User: The target is the putative type II restriction enzyme MjaVIP.

Target sequence: MLHFGGFIMEINHISKILEKEREEYIRNKVEEYLKQGFSKDDAVNKANQSWRTYIGHRIQDVIYNLLKKFLKDSGLKVTTDKALNNRNLPEELDKVKRLIAINYGEYLFLPDADVIVYKVENNDIKIIAIISVKNSFRERRFETTYWKLKLKESPVTSHIKVFLATPDKDNEISYKCPNGKPKKMRIILEYELDGIYFLKEDFEETEKAKHFGKIVEDIIEISKKL

Starting minibinder: SDLEKRAEMLIEFAEYLIRLAEELLEEGRPKFAIEWLKMAVKFLQLALELARKNNLDELAERIEKLIERAKELIERAEKIKES

Computed backbone of the complex, before any changes:
């Protein structure tokens, strides 16, 4: 059992760490864009976009490395959609890519998954889960649910668990509405996905909505059933 | 043993965090680096607790050296932050 109280508490603080540098990063980027000739309003907008891109990549990288290191002793392997898009794939990753591809007639697309967990048994590859990482839900808020629905349509991919990992920076799905009802986006995401894992301490917990530190144990348990 | 494997997982993730912090220091971001180093130290302290409770003395010594290194990096990062 990999469940540690201290382990879970530290992992839940990742989002707090990521936010501590935001003010300085944005201030420096605003100055940089102003020197390039952009208006103040345009410089602020560009600086915020730059921060969102930077922090999104950082969250994905941390999650990838965490899962890779904590799942390996359980016989589970971890890759990324970025790695699967390389031209010269090792045979193993080429098989992973084929096993998650979605057929649109003449075209094959990969789900927009940031991190993929799989195992190899008897020379066969079994995809266990994909994890989508969202810092906020301002655009493409239902992308993860769309990919879950598409994966469910094929007997080859229907077993794949689809998880959302998020700090939910703007509290778009963390809390109920003032009238006590869950927010519509939270209802839909929680219903359609196999789990939502929060990179923060304070949110409405449910059977499917958990602290991110629980994801390692959950993935290992799922893999034992396959 | 399973306990040694658990400690090693914590150590490996902490080593990743230390490398992340070193990259951030090279990018001129000591405040950000310090926070990742503090997290690395906490994971190493968890690993040290496991090693000591299970009488894994060589592993405990290795972990203590890593904690010392991470704390030295924090001190270096604090000086860069203040300059």
């Amino acid at each position: 059992m990999l469940h540690f109280g201290g382990f879970i508490m530290e992992i839940n603080h990742i989002s707090k760490i990521l936010e501590k540098e935001r003010e300085e990063y944005i201030r420096n980027k605003v100055e940089e864009y102003l020197k390039q000739g952009f208006s103040k309003d345009d410089a602020v907008n560009k600086a915020n976009q730059s921060w969102r891109t930077y922090i999104g990549h950082r969250i994905q990288d941390v999650i990838y490395n965490l899962l890779k290191k904590f799942l390996k002793d359980s016989g589970l392997k971890v890759t990324t959609d970025k790695a699967l898009n390389n031209r010269n794939l090792p045979e193993e990753l080429d098989k992973v890519k084929r096993l998650i591809a979605i057929n649109y007639g003449e075209y094959l697309f990969l789900p927009d998954a940031d991190v993929i967990v799989y195992k190899v048994e008897n020379n066969d590859i079994k995809i266990i889960a994909i994890i989508s990482v969202k810092n906020s839900f301002r655009e493409r808020r239902f992308e993860t649910t769309y990919w879950k629905l598409k994966l469910k349509e094929s007997p080859v991919t229907s077993h794949i668990k689809v998880f959302l990992a998020t700090p939910d920076k703007d509290n778009e799905i963390s809390y109920k509405c003032p009238n006590g009802k869950p927010k519509k986006m939270r209802i839909i995401l929680e219903y359609e996905l196999d789990g939502i894992y929060f990179l923060k301490e304070d949110f409405e917990e449910t059977e499917k909505a958990k602290h991110f530190g629980k994801i390692v144990e959950d993935i290992i348990e799922i893999s034992k059933k396959l | 043993s399973d306990l040694e494997k658990r400690a090693e997982m914590l150590i490996e993730f902490a080593e990743y965090l230390i490398r992340l912090a070193e990259e951030l220091l090279e990018e001129g971001r000591p405040k950000f680096a310090i926070e990742w180093l503090k997290m690395a130290v906490k994971f190493l302290q968890l690993a040290l607790e496991l090693a000591r409770k299970n009488n894994l003395d060589e592993l405990a010594e290795r972990i203590e050296k890593l904690i010392e290194r991470a704390k030295e990096l924090i001190e270096r990062a604090e000086k860069i932050k203040e300059s």

Advisor: All structures and binding effects here are computed predictions, not experimental measurements.

User: Should the binder mutations K42→R + L46→E + L50→E go into affinity maturation?

Advisor: No; they are predicted to undermine binding, so the starting design remains the current lead. Binder R42 keeps the lysine's salt bridge to target E10. Binder E46 still lies against target F7, and position 50 makes no lasting contact either way. Placing a charge against an aromatic ring that leucine used to cover may be the cost, though this step does not isolate it.

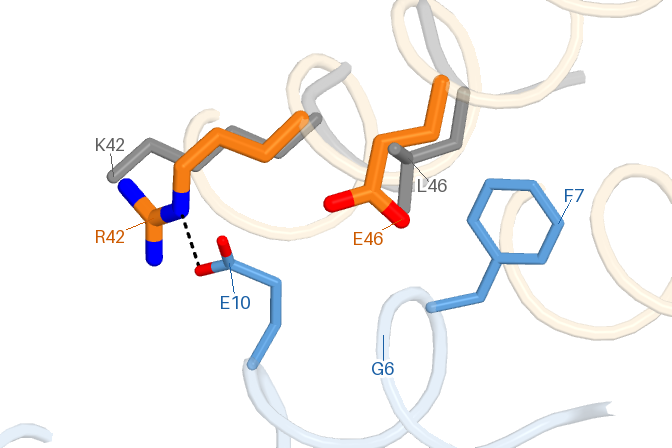
Binder L46→E + K42→R beside target G6, F7 and E10, with old side chains gray, new ones orange and target residues blue. Dashes in these pictures mark polar contacts in a single prediction; the text goes by what most predictions agree on, which may be fewer bonds.

User: Does binding survive L10→F + K42→R intact?

Advisor: Yes, predicted binding is about the same, and the current lead stays. Binder F10 touches target F7 and F70 just as leucine does, and R42 again pairs with target E10. Both swaps preserve the side chain's character and find no new partner.

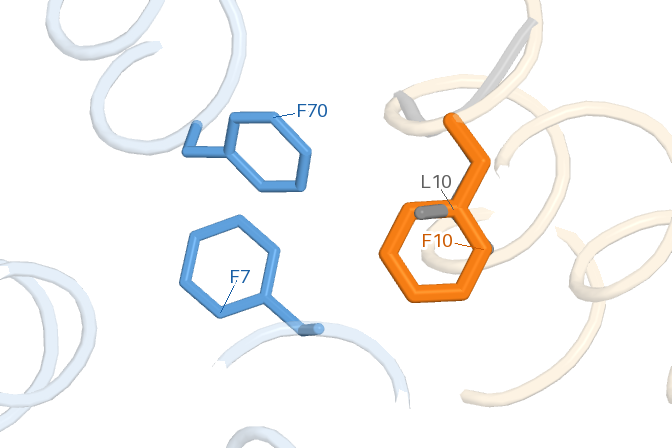
Binder L10→F with target F7 and F70.

User: True or false: M9→L + K42→R + F43→I would impair recognition of the target.

Advisor: Probably true, according to the predictions, so none is kept. Binder M9 reaches target L2, F70 and D73, whereas the shorter, branched leucine reaches only F70. Binder I43 adds target F7 to its contact with E10, while binder L20 loses target R58. Reduced reach at position 9 is one possible cause.

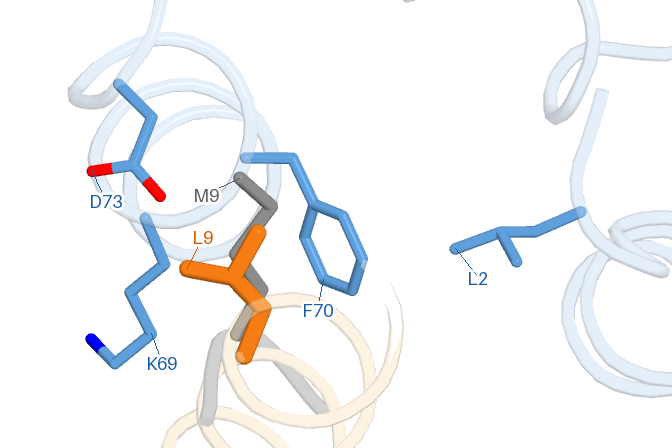
Binder M9→L with target L2, K69, F70 and D73.

User: Does M9→Q + L10→Y + K42→R belong in the maturation round?

Advisor: Yes; it is predicted to boost binding, and all three mutations enter the current lead. Binder Q9 gives up target L2 but still rests on F70, and its amide hydrogen-bonds to the F70 backbone and to D73. Binder Y10 keeps target F7 and F70 and adds H3, which binder L50 now touches too. Since R42 simply preserves the salt bridge, the gain plausibly comes from position 9, position 10 or both.

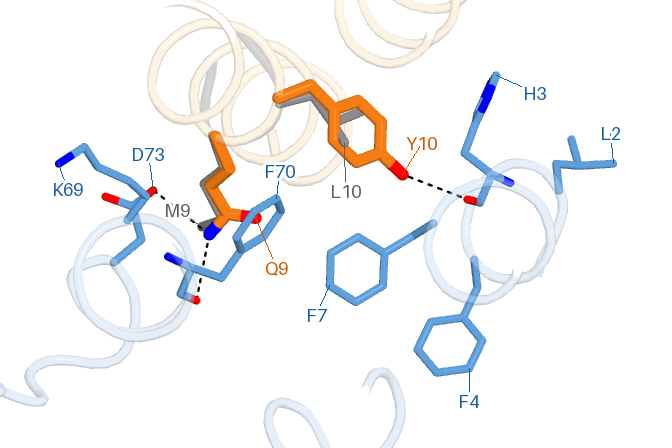
Binder M9→Q + L10→Y with target L2, H3, F7, F70 and D73.

User: Does binding hold up under Q9→I + Y10→L?

Advisor: No, it weakens in the model, and the current lead stands. Binder I9 touches target F70, but its side chain cannot form either of glutamine's hydrogen bonds. Binder L10 retains target F70 while losing H3 and F7. Either loss could matter.

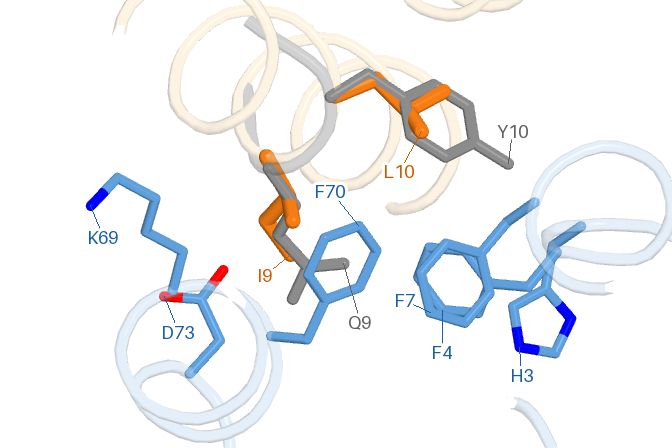
Binder Q9→I + Y10→L with target H3, F7, F70 and D73.

User: True or false: E8→R + Q9→M + Y10→L would impair recognition.

Advisor: True, recognition is expected to suffer, so the set is dropped. Binder position 8 has no stable partner before or after. M9 contacts target F70 and D73 without the hydrogen bonds, and L10 loses target H3. This undoes the same two positions as the previous step, again suggesting that at least one matters.

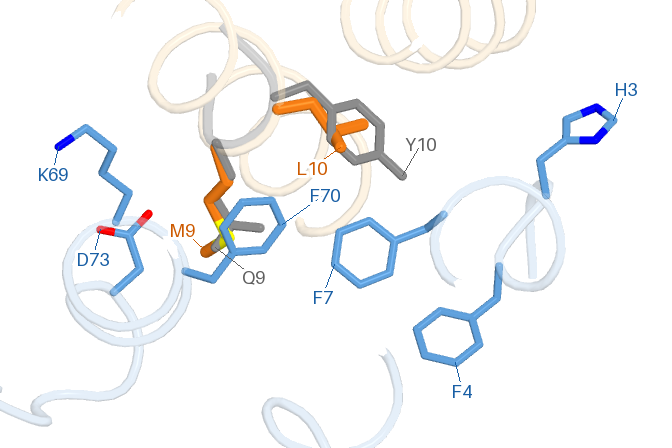
Binder Q9→M + Y10→L with target H3, F7, F70 and D73.

User: Should K5→H + L20→D + M39→V + R42→H be carried forward?

Advisor: No; predicted binding falls sharply. Binder H42 hydrogen-bonds to target E10 in place of the salt bridge, while D20 turns a packing contact with target R58 into a salt bridge. Binder V39 keeps target I14 and I17, and position 5 still only grazes target D73. Elsewhere, binder Q9 loses its hydrogen bond to D73, and binder F13 and Y16 lose target F70 and V62, respectively. The new charge pair apparently cannot offset these scattered losses, but no single mutation can be blamed.

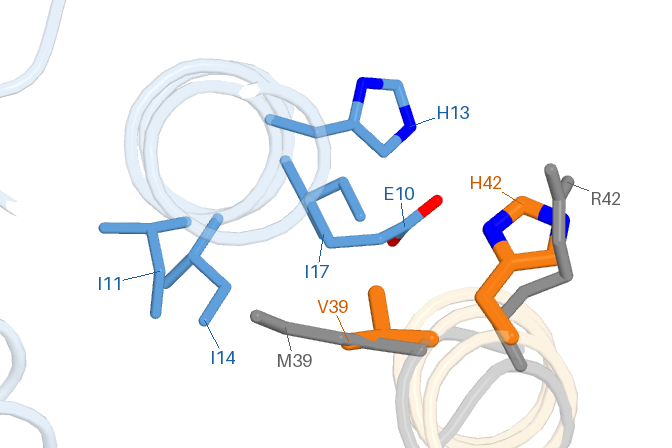
Binder M39→V + R42→H with target E10, I14 and I17.

User: Does binding come through Q9→M + Y10→L + M39→F intact?

Advisor: No, it is predicted to weaken, leaving the current lead unchanged. The larger binder F39 adds target E10 and H13 to methionine's I14 and I17. However, position 9 loses its hydrogen bonds and position 10 loses target H3 and F7. Those two reversions also fare poorly without F39, so the ring's own effect is unclear.

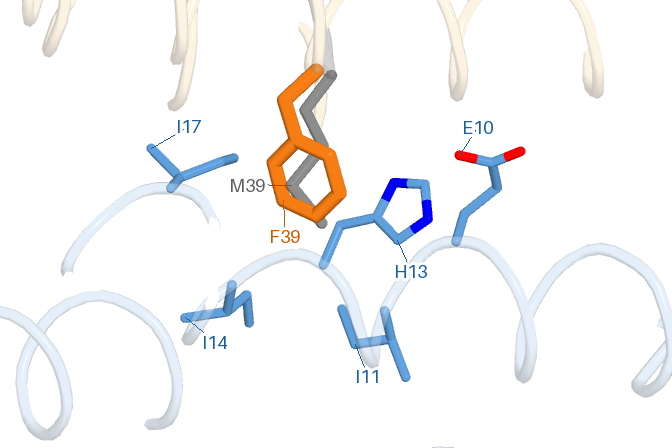
Binder M39→F with target E10, H13, I14 and I17.

User: True or false: F13→T + M39→Y + R42→H + F43→V would impair recognition.

Advisor: True, and severely in the prediction, so none is adopted. In the current lead, F13 sits on target N65, L66 and F70, M39 on target I14 and I17, and F43 on target F7, E10 and I11, while R42 pairs with E10. The variant cannot be placed reliably, so its contacts explain nothing. Shrinking both phenylalanines plausibly removes important hydrophobic surface, and histidine, mostly neutral, is a poor substitute for arginine's charge.

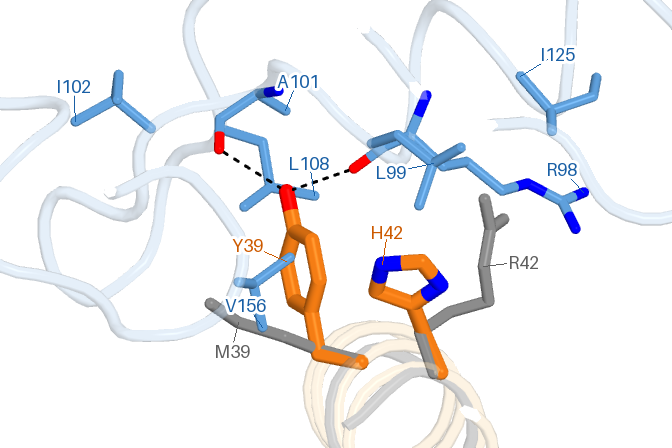
Binder M39→Y + R42→H, with the old binder overlaid on the new pose and target R98, L99, I102 and L108 among the residues drawn.

User: Should Y10→L + E27→L + M39→L + L46→M go into the maturation round?

Advisor: Yes; computed binding improves, and this becomes the current lead. Binder L46 touches only target G6 in the previous lead, whereas the longer, flexible M46 spans G6, F7 and E10. Binder L39 keeps target I17 and trades I14 for E10, and position 27 has no regular partner. Methionine's reach may help, though it is not tested alone. Binder L10 loses target H3 and F7, so tyrosine is dispensable in this combination.

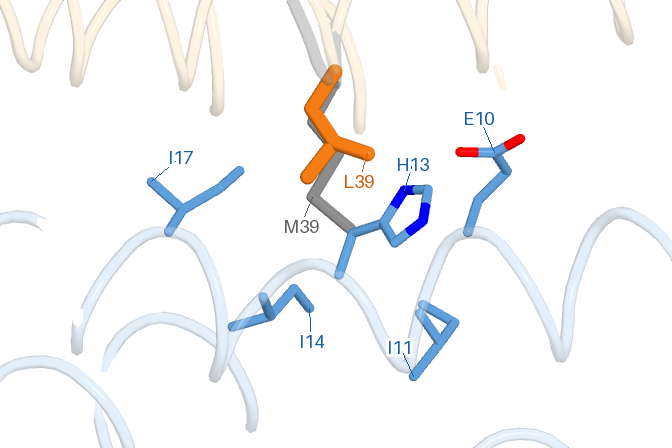
Binder M39→L with target E10, I14 and I17.

User: Does binding survive L24→Y + K53→E?

Advisor: Yes, and it improves slightly in the model, so both join the current lead. Binder L24, on the first helix, only brushes target E21, Y54 and R58. Tyrosine hydrogen-bonds to all three and lies against E21 and R58. Its length and hydroxyl seem to suit this polar patch, making it the likelier contributor, since binder position 53 stays out of regular contact.

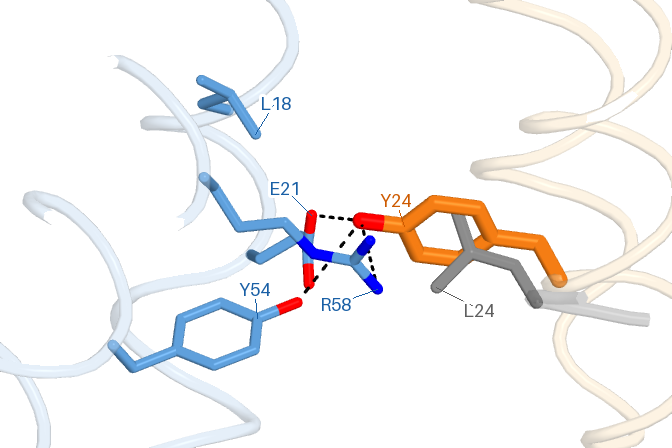
Binder L24→Y with target L18, E21, Y54 and R58.

User: True or false: Q9→K would impair recognition.

Advisor: True, predicted recognition declines, and glutamine stays. Binder K9 touches target F70 and forms a salt bridge with D73, but glutamine's hydrogen bonds disappear, as does the one from binder Y16 to target D61. This step isolates position 9, and suggests that an amide bridging the F70 backbone and D73 is worth more here than a complementary charge.

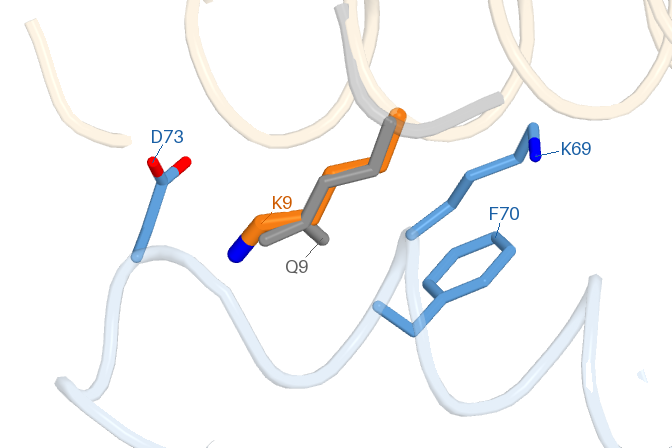
Binder Q9→K with target K69, F70 and D73.

User: Is L27→E + F32→I + K38→E worth including in maturation?

Advisor: It is optional; modelled binding is about the same, and the current lead is retained. Binder I32 keeps target K20 and E21 but not the ring's contact with E24. Binder positions 27 and 38 have no consistent partners. Salt bridges from binder E23 to target R58 and binder K31 to target E24 also go, perhaps offset by new packing elsewhere.

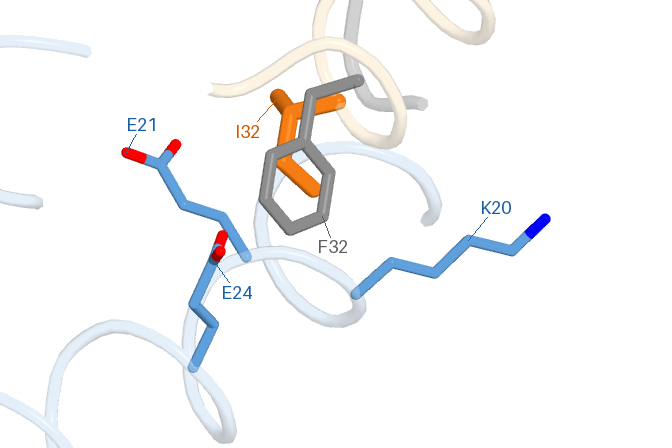
Binder F32→I with target K20, E21 and E24.

User: Is binding preserved with R29→K + W36→F + R42→Q?

Advisor: Not quite; it is predicted to weaken slightly, so these are left out. In the binder's loop, K29 loses arginine's salt bridges to target E21 and E24. The smaller F36 keeps target I17 and L18 but misses I14, and neutral Q42 touches target E10 without a salt bridge. Any of these could account for the small decline.

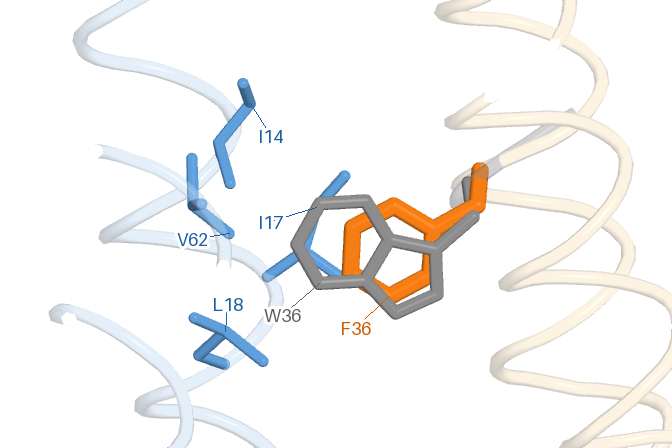
Binder W36→F with target I14, I17, L18 and V62.

User: Which design is best overall?

Advisor: The current lead, carrying M9→Q + L24→Y + E27→L + M39→L + K42→R + L46→M + K53→E, is predicted to bind far better than the start.

Final sequence: SDLEKRAEQLIEFAEYLIRLAEEYLELGRPKFAIEWLKLAVRFLQMALELARENNLDELAERIEKLIERAKELIERAEKIKES

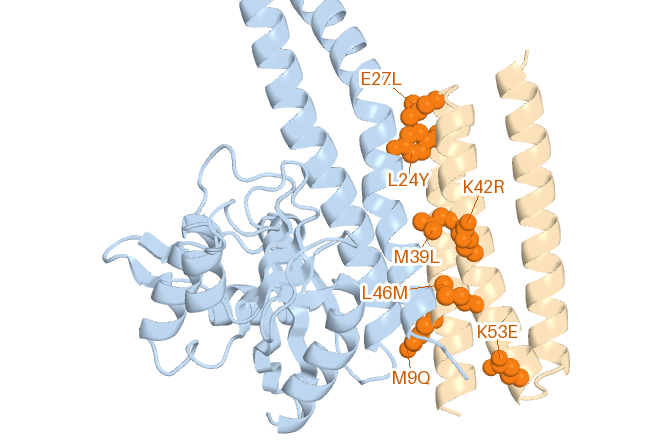
The final complex, with the target pale blue, the binder pale orange and side chains that differ from the start as orange spheres.

User: What does this target want from a binder?

Advisor: The predictions favor a hydrophobic face across two helices, edged with polar contacts. Binder F13 and Y16 cover the target helix around V62 and N65, while binder W36, L39, F43 and M46 cover the one running through F7, I14 and I17. Support for these comes from contacts and combined mutations, not individual tests.

At the edges, the clearest preference is glutamine at binder position 9, bonding to target F70 and D73. The predictions also lean toward tyrosine at 24 for target E21, Y54 and R58, arginine or lysine at 42 for target E10, and arginine at 29 for target E21 and E24. Binder positions 10 and 32 appear to accept either aliphatic or aromatic side chains.

They disfavor lysine at binder position 9 and, less certainly, glutamate at 46, smaller side chains at 13 and 43, and loss of the positive charge at 42. An added salt bridge does not ensure better predicted binding when hydrogen bonds or packing are lost along with it.